# Fitting a helical minibinder to HpaR

How can a small protein grip a surface where acidic side chains lie among aromatic and aliphatic ones? Covering nonpolar atoms tends to help, but a carboxylate that loses its water needs a new partner. This site on the homoprotocatechuate degradation operon regulator HpaR, from Comamonadaceae, poses that problem for a 75-residue minibinder.

Target sequence: MPRPRTPPASPVPQPAPRARRNLPLLLLQARGGLIARFRPVLKKTGLTEQQFRILRALDVYGTLEPREICSICHISSPSLAGVLARMEALDLVCRERLKGDQRRQHVSLTPRAVGMFKDVSGDLEDVYRQLEADLGPEFVAEVYAMLDRLLAVLHPPGDAGAEPEDA

Starting binder: MTPSEPASFHLHRLQRHVNYVIDQARRGLMTRQDKKFYLEIARRALRYLGRAYGYLSPEDQRAYDELMRKIEREL

Backbone model:
């Protein structure tokens, strides 16, 4: 018969270190690998990855408030001010306040940014197509599903759990 | 501003995105709170696009109205 476990040396045993894979590091590495696939598109536009995220969000919605950009693009509020100022100086975005909504600034794409995005839309699609070819479309679908479940538990988009302001 | 082509372009992209959000929520791949977050942003963006409503074709005006009703139903 096997011997009983060695008796504890103290009344309150310390937890043993556990060998875990570093999940945050794995996600960082996966993100880095994906971003690298888009580098030729970023290089063609001359934009940073962060600027490109903002352009993509504005392309989807047409217009966003700065706080919505922060939430969708995962950019801190202090960082966004500088990023938007530079993008405005590059004639990529414009800002305005609507009559009747003067407390809220709206950010939208300029015609230059729309044109730039149209110029690279084929390249962007090719990156996704190549990713699907490399990974397999079923695996890509599994990755999306896994990430959706993970984010639903870990990180609701923005602070939408707080009460929305009435317009 | 005379944003007929950009307005039509953004209307169709927003429509596709709203349909995606609704589909994901229906499949249980998005929480109710996340669905509300994205649809509230889409509604605000669509209202802003409404500044150009009169420049949209009659077909796109109908699509605008239908998209607004769809968002409101899902919220």
């Amino acid at each position: 018969m096997p011997r009983p476990r060695t008796p504890p040396a103290s009344p309150v045993p310390q937890p043993a270190p556990r060998a875990r894979r570093n999940l945050p590091l794995l996600l960082l590495q996966a993100r880095g690998g994906l971003i690298a696939r888009f580098r030729p598109v970023l290089k063609k536009t001359g934009l940073t990855e962060q600027q490109f995220r903002i352009l993509r969000a504005l392309d989807v919605y047409g217009t966003l408030e700065p706080r919505e950009i922060c939430s969708i693009c995962h950019i801190s509020s202090p960082s966004l001010a500088g990023v938007l100022a530079r993008m405005e100086a590059l004639d990529l975005v414009c800002r305005e306040r609507l009559k009747g909504d003067q407390r809220r600034q709206h950010v939208s794409l300029t015609p230059r940014a729309v044109g730039m995005f149209k110029d690279v839309s084929g390249d962007l699609e090719d990156v996704y197509r190549q990713l699907e070819a490399d990974l397999g479309p079923e695996f890509v679908a599994e990755v999306y599903a896994m990430l959706d479940r993970l984010l639903a538990v870990l990180h609701p988009p923005g602070d939408a759990g707080a009460e929305p302001e009435d317009a | 501003m005379t944003p007929s082509e950009p307005a039509s372009f953004h209307l169709h992209r927003l429509q596709r995105h709203v349909n995606y959000v609704i589909d994901q929520a229906r499949r249980g791949l998005m929480t109710r709170q996340d669905k509300k977050f994205y649809l509230e942003i889409a509604r605000r963006a669509l209202r802003y696009l409404g500044r150009a409503y009169g420049y949209l074709s009659p077909e796109d005006q109908r699509a605008y109205d239908e998209l607004m009703r769809k968002i409101e139903r899902e919220l």

Every structure and binding outcome here comes from computation, with no experimental measurement behind it. Each design makes one edit to the running best, initially the starting binder. Residues of HpaR are marked as the target's; all others belong to the binder.

## The two helices and their connecting loop

Problem. In the first helix, Arg13 lies against target Asp59 and forms a salt bridge with it. What does asparagine in place of Arg13 do?

Solution. The modelled interface is about as good as before, and Arg13 stays. Asparagine hydrogen-bonds to the backbone of target Asp59, which may offset the lost charge pair.

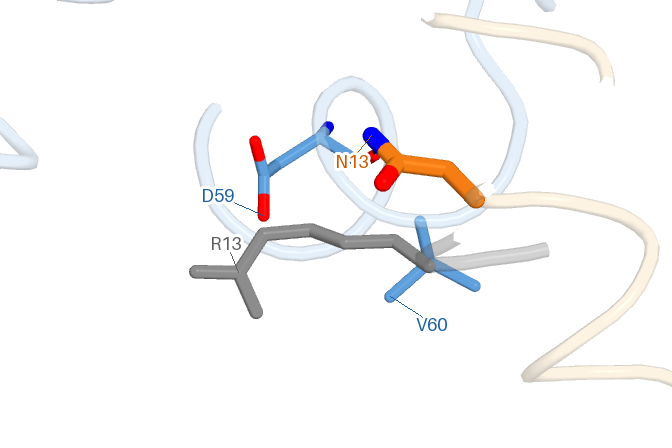
Asparagine in place of Arg13 beside target Asp59 and Val60, with the old side chain gray, the new one orange and target residues blue. Only one of the repeated predictions is pictured each time, with dashes for its possible hydrogen bonds; the text goes by what most predictions agree on, which may be fewer bonds.

Problem. In the second helix, Tyr48 touches target Thr63, Leu98 and His106 and hydrogen-bonds to target Glu96. How does arginine in place of Tyr48 fare?

Solution. The edit is computed to be roughly neutral and is set aside. In a shifted pose, arginine hydrogen-bonds to target Thr63 and forms salt bridges with target Glu65 and Glu68, perhaps only replacing what the tyrosine supplies.

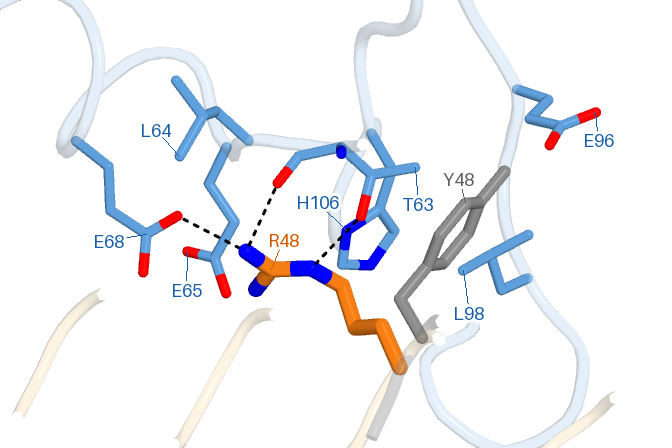
Arginine in place of Tyr48, with target Thr63, Glu65, Glu68 and Glu96.

Problem. Gln24, in the first helix, grazes target Asp148. What follows from methionine in place of Gln24?

Solution. Little changes overall, so Gln24 remains. Methionine rests against target Asp148 and Thr31 reaches target His155, but contacts with target Pro157 and Gly158 are lost, possibly cancelling the gain.

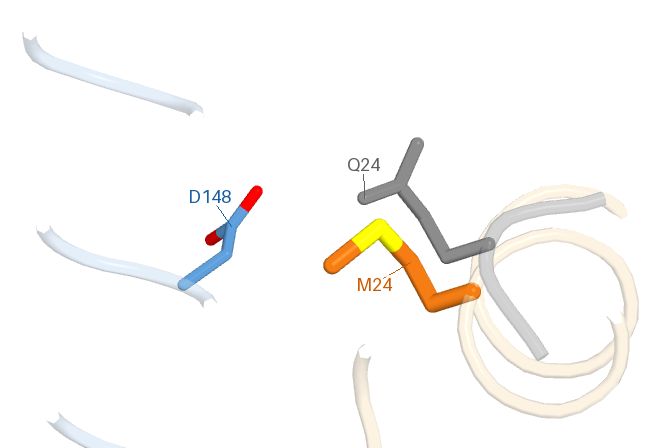
Methionine in place of Gln24, with target Asp148.

Problem. His10, in the first helix, hydrogen-bonds to the backbone of target Asp59 and touches target Gly62. What about serine in place of His10?

Solution. The modelled interface holds level, and His10 stays. Serine makes no lasting contact, but the binder shifts so that Gln24 and Leu29 meet target Asp148, which may compensate.

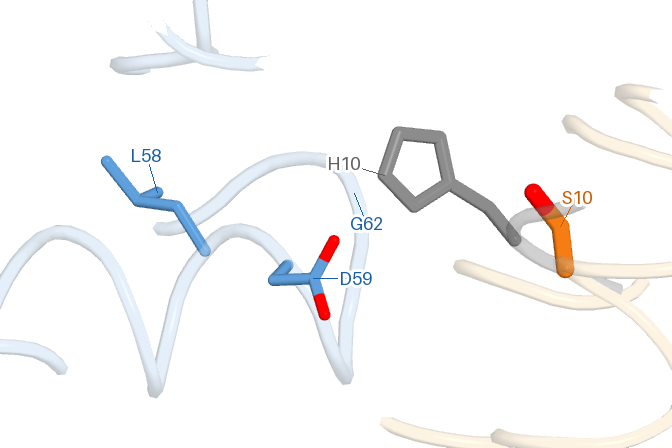
Serine in place of His10, with target Asp59 and Gly62.

Problem. Arg44, in the second helix, forms salt bridges with target Glu65 and Glu68 and touches target His106. What happens with tyrosine in place of Arg44?

Solution. This edit is computed to be strongly unfavorable and is dropped. The binder can no longer be placed reliably, probably because a neutral ring cannot replace a flexible cation between carboxylates.

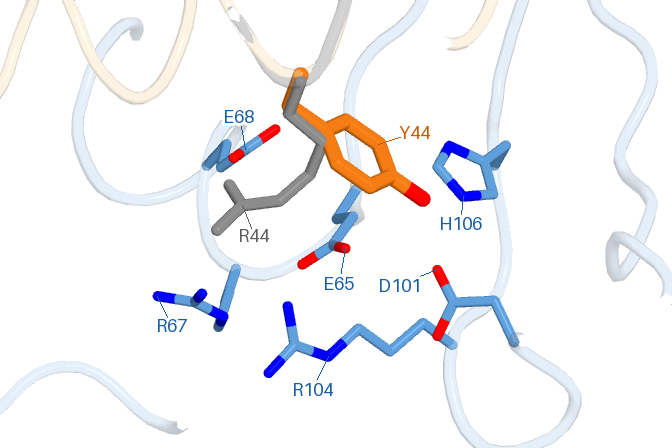
Tyrosine in place of Arg44, overlaid on the earlier pose, with target Glu65, Glu68 and His106.

Problem. Thr31, in the connecting loop, leans on target Ala152. Does serine in place of Thr31 matter?

Solution. The computed effect is negligible, and Thr31 remains. Serine, a methyl group smaller, loses the contact, suggesting that it contributes little.

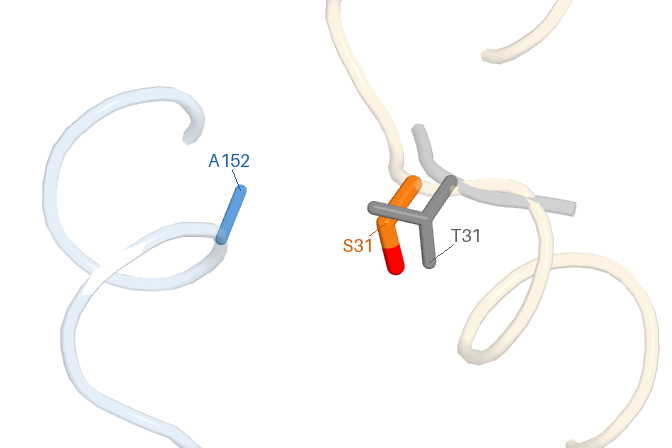
Serine in place of Thr31, with target Ala152.

Problem. Gln33, early in the second helix, has no consistent target partner. How does arginine in place of Gln33 compare?

Solution. The design ranks alongside the running best without replacing it. Arginine hydrogen-bonds to target His155, but the pose moves and Arg51 loses its salt bridge to target Glu96, among other contacts. The trade appears even.

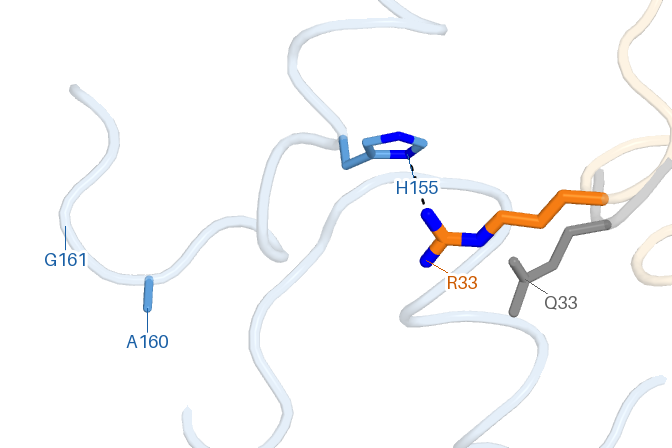
Arginine in place of Gln33, with target His155, Ala160 and Gly161.

## Around target Asp59, Tyr61 and the strands

Problem. Phe9, in the first helix, only brushes target Asp59. What does tyrosine in place of Phe9 do?

Solution. The modelled interface improves, and this design becomes the running best. Tyr9 lies against target Asp59 and hydrogen-bonds to it. The added hydroxyl likely suits the carboxylate well enough to outweigh packing lost by Arg13, Asp34 and Phe37.

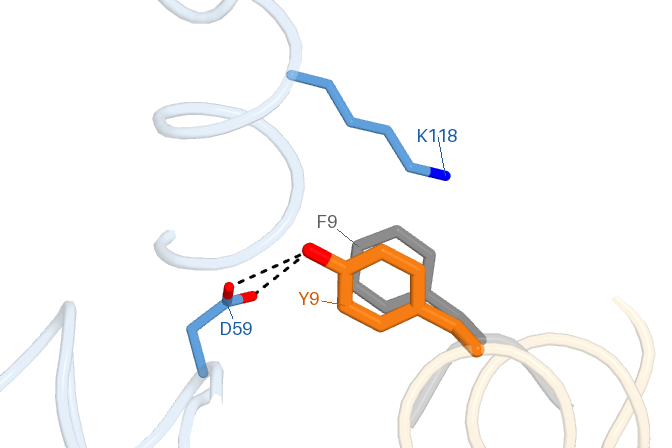
Tyrosine in place of Phe9, with target Asp59 and Lys118.

Problem. With Tyr9 present, Tyr48 still touches target Thr63, Leu98 and His106 and hydrogen-bonds to target Glu96. How does arginine in place of Tyr48 fare now?

Solution. Again the edit is computed to be about neutral, and Tyr48 stays. Arginine pairs with target Glu65 and Glu68, while Arg44 loses hydrogen bonds to target Thr63 and His106. The two arginines may compete for one patch.

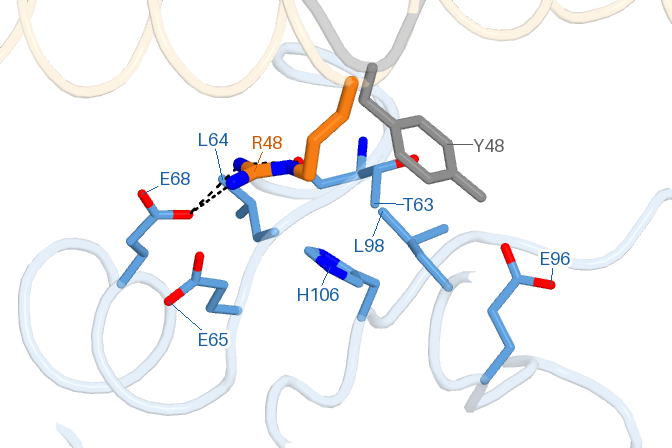
Arginine in place of Tyr48, with target Thr63, Glu65, Glu68 and His106.

Problem. Ala45, in the second helix, sits against target Tyr61. What follows from tryptophan in place of Ala45?

Solution. The modelled interface deteriorates, so alanine is retained. Tryptophan spreads over target Tyr61, Gly62 and Thr63, but His10, Ile41 and Arg44 each lose packing. The large ring probably crowds its neighbors.

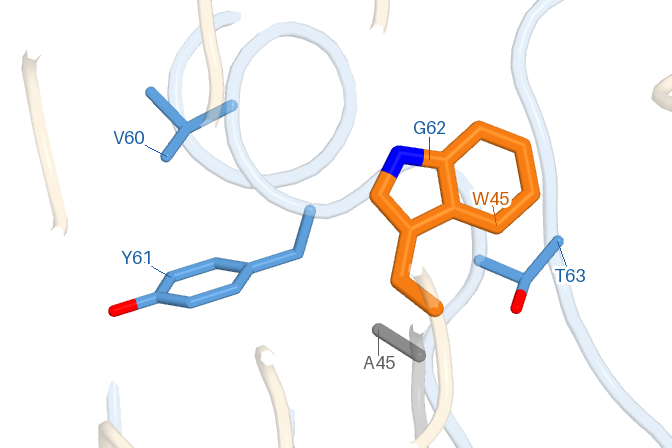
Tryptophan in place of Ala45, with target Tyr61, Gly62 and Thr63.

Problem. Arg51, late in the second helix, forms a salt bridge with target Glu96 and touches target Leu98. Does histidine in place of Arg51 matter?

Solution. No appreciable change is computed, and Arg51 stays. Histidine keeps only the contact with target Leu98, so this salt bridge seems dispensable.

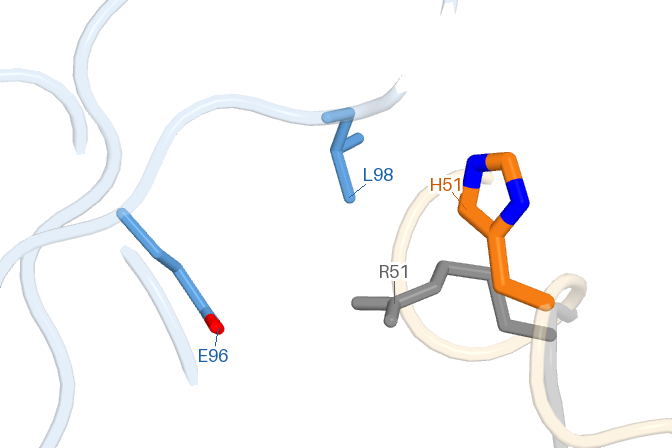
Histidine in place of Arg51, with target Glu96 and Leu98.

Problem. His17, in the first helix, nestles against target Val60 and Tyr61 and hydrogen-bonds to the latter. What about leucine in place of His17?

Solution. The modelled interface deteriorates sharply, and His17 is kept. No dependable binding arrangement emerges. Leucine offers neither a flat ring nor a hydrogen-bonding group, and either loss could be responsible.

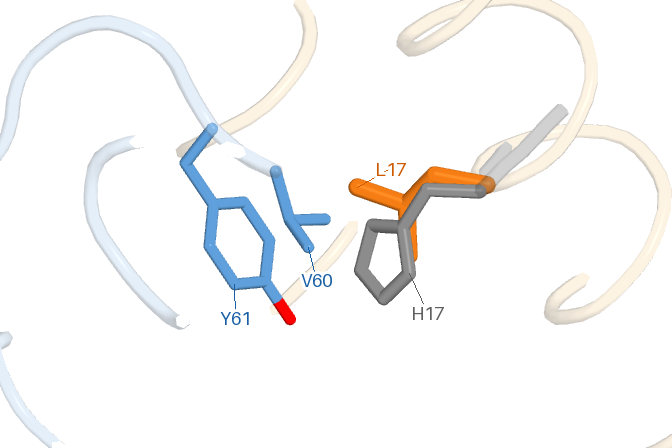
Leucine in place of His17, with target Val60 and Tyr61.

Problem. Tyr38, in the second helix, lightly contacts target Tyr61 and Ile72. What happens with tryptophan in place of Tyr38?

Solution. The edit is computed to be unfavorable and is not carried forward. Tryptophan settles more fully against both target residues, and Phe37 regains target Gly158, so the contacts do not explain the result.

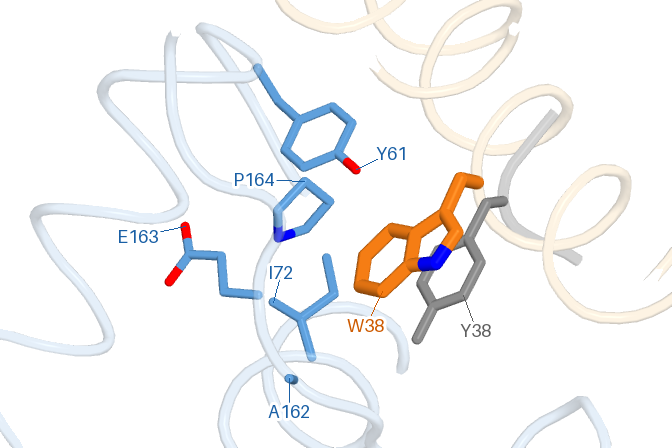
Tryptophan in place of Tyr38, with target Tyr61 and Ile72.

## Along the first helix

Problem. Asn19 makes no persistent contact with the target. What does arginine in place of Asn19 do?

Solution. The modelled interface is essentially unchanged, and Asn19 remains. Arginine finds no partner either, presumably because the target is out of reach.

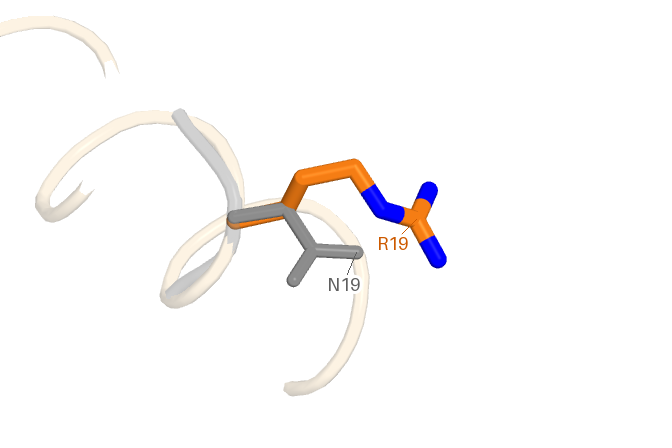
Arginine in place of Asn19, with no target residue near enough to draw.

Problem. Tyr9 rests on target Asp59 and hydrogen-bonds to it. How does leucine in place of Tyr9 compare?

Solution. Leucine is computed to be highly unfavorable, and Tyr9 stays. The binder's placement becomes uncertain. Phenylalanine also lacks the hydroxyl yet supports a defined interface, so the aromatic ring itself probably matters.

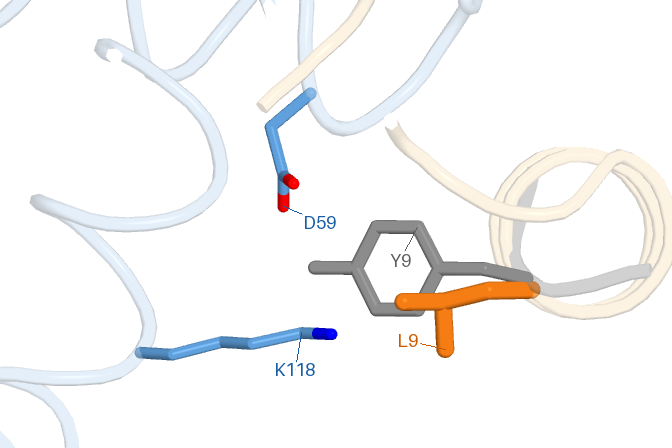
Leucine in place of Tyr9, overlaid on the earlier pose, with target Asp59 and Lys118.

Problem. Arg13 now forms a salt bridge with target Asp59 and touches target Val60. What follows from asparagine in place of Arg13 in this setting?

Solution. The modelled interface improves, and Asn13 joins Tyr9 in the running best. Asparagine hydrogen-bonds to the backbone of target Asp59 and keeps the contact with target Val60. The same edit is neutral beside Phe9, which suggests that once Tyr9 engages target Asp59, a short backbone partner is more useful than a salt bridge.

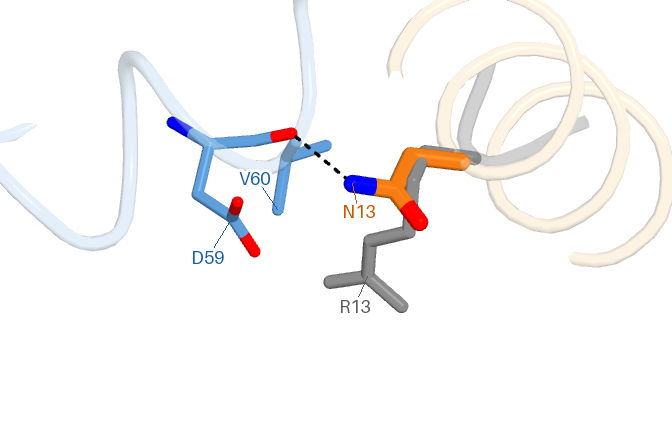
Asparagine in place of Arg13, with target Asp59 and Val60.

Problem. Pro6, near the start of the helix, has no regular contact with the target. What about leucine in place of Pro6?

Solution. This edit is computed to be strongly favorable and is carried forward. Leucine reaches target Val114, and Arg44 gains a hydrogen bond to target Thr63. Burying nonpolar surface is the likely benefit, though removing proline may also let the helix adjust.

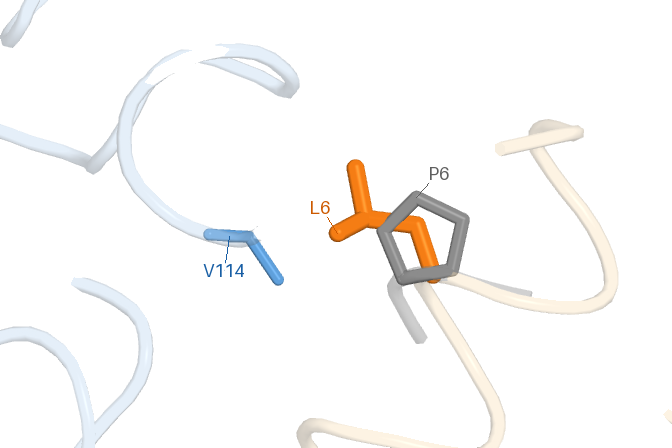
Leucine in place of Pro6, with target Val114.

## The whole interface

The best design overall carries Leu6, Tyr9 and Asn13. It ranks far above the starting binder, and its interface is predicted with confidence.

Final binder: MTPSELASYHLHNLQRHVNYVIDQARRGLMTRQDKKFYLEIARRALRYLGRAYGYLSPEDQRAYDELMRKIEREL

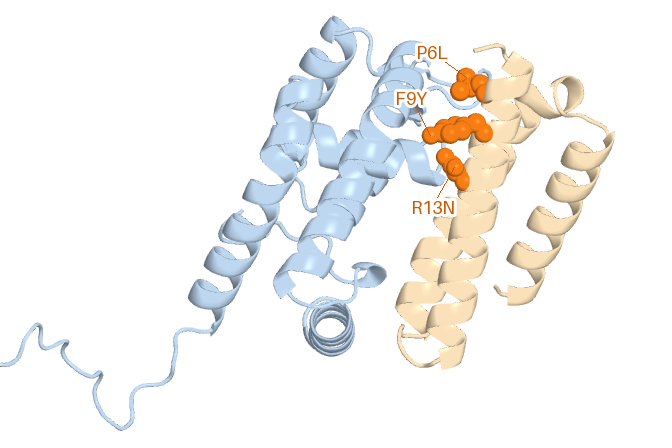
The final complex, with the target pale blue, the binder pale orange and side chains that differ from the start as orange spheres.

On the first helix, the predictions favor a nonpolar leucine at position 6 for target Val114, and an aromatic hydrogen-bond donor at 9 for target Asp59. Alongside that tyrosine, they prefer a short amide at 13 for the target backbone. Histidine at 17 supplies both packing and a hydrogen bond to target Tyr61.

On the second helix, they favor arginine at 44 facing target Glu65 and Glu68, and a small residue at 45 against target Tyr61. Leu14 and Ile41 also surround that target ring, although neither is varied here. Positions 10, 19, 24, 31, 33, 48 and 51 tolerate the edits tried, without clear gain.

The predictions argue against leucine at 9 or 17, tyrosine at 44, and tryptophan at 38 or 45. Extra bulk or extra salt bridges alone do not raise predicted affinity here; each side chain appears to need a fit with both its target partner and its binder neighbors.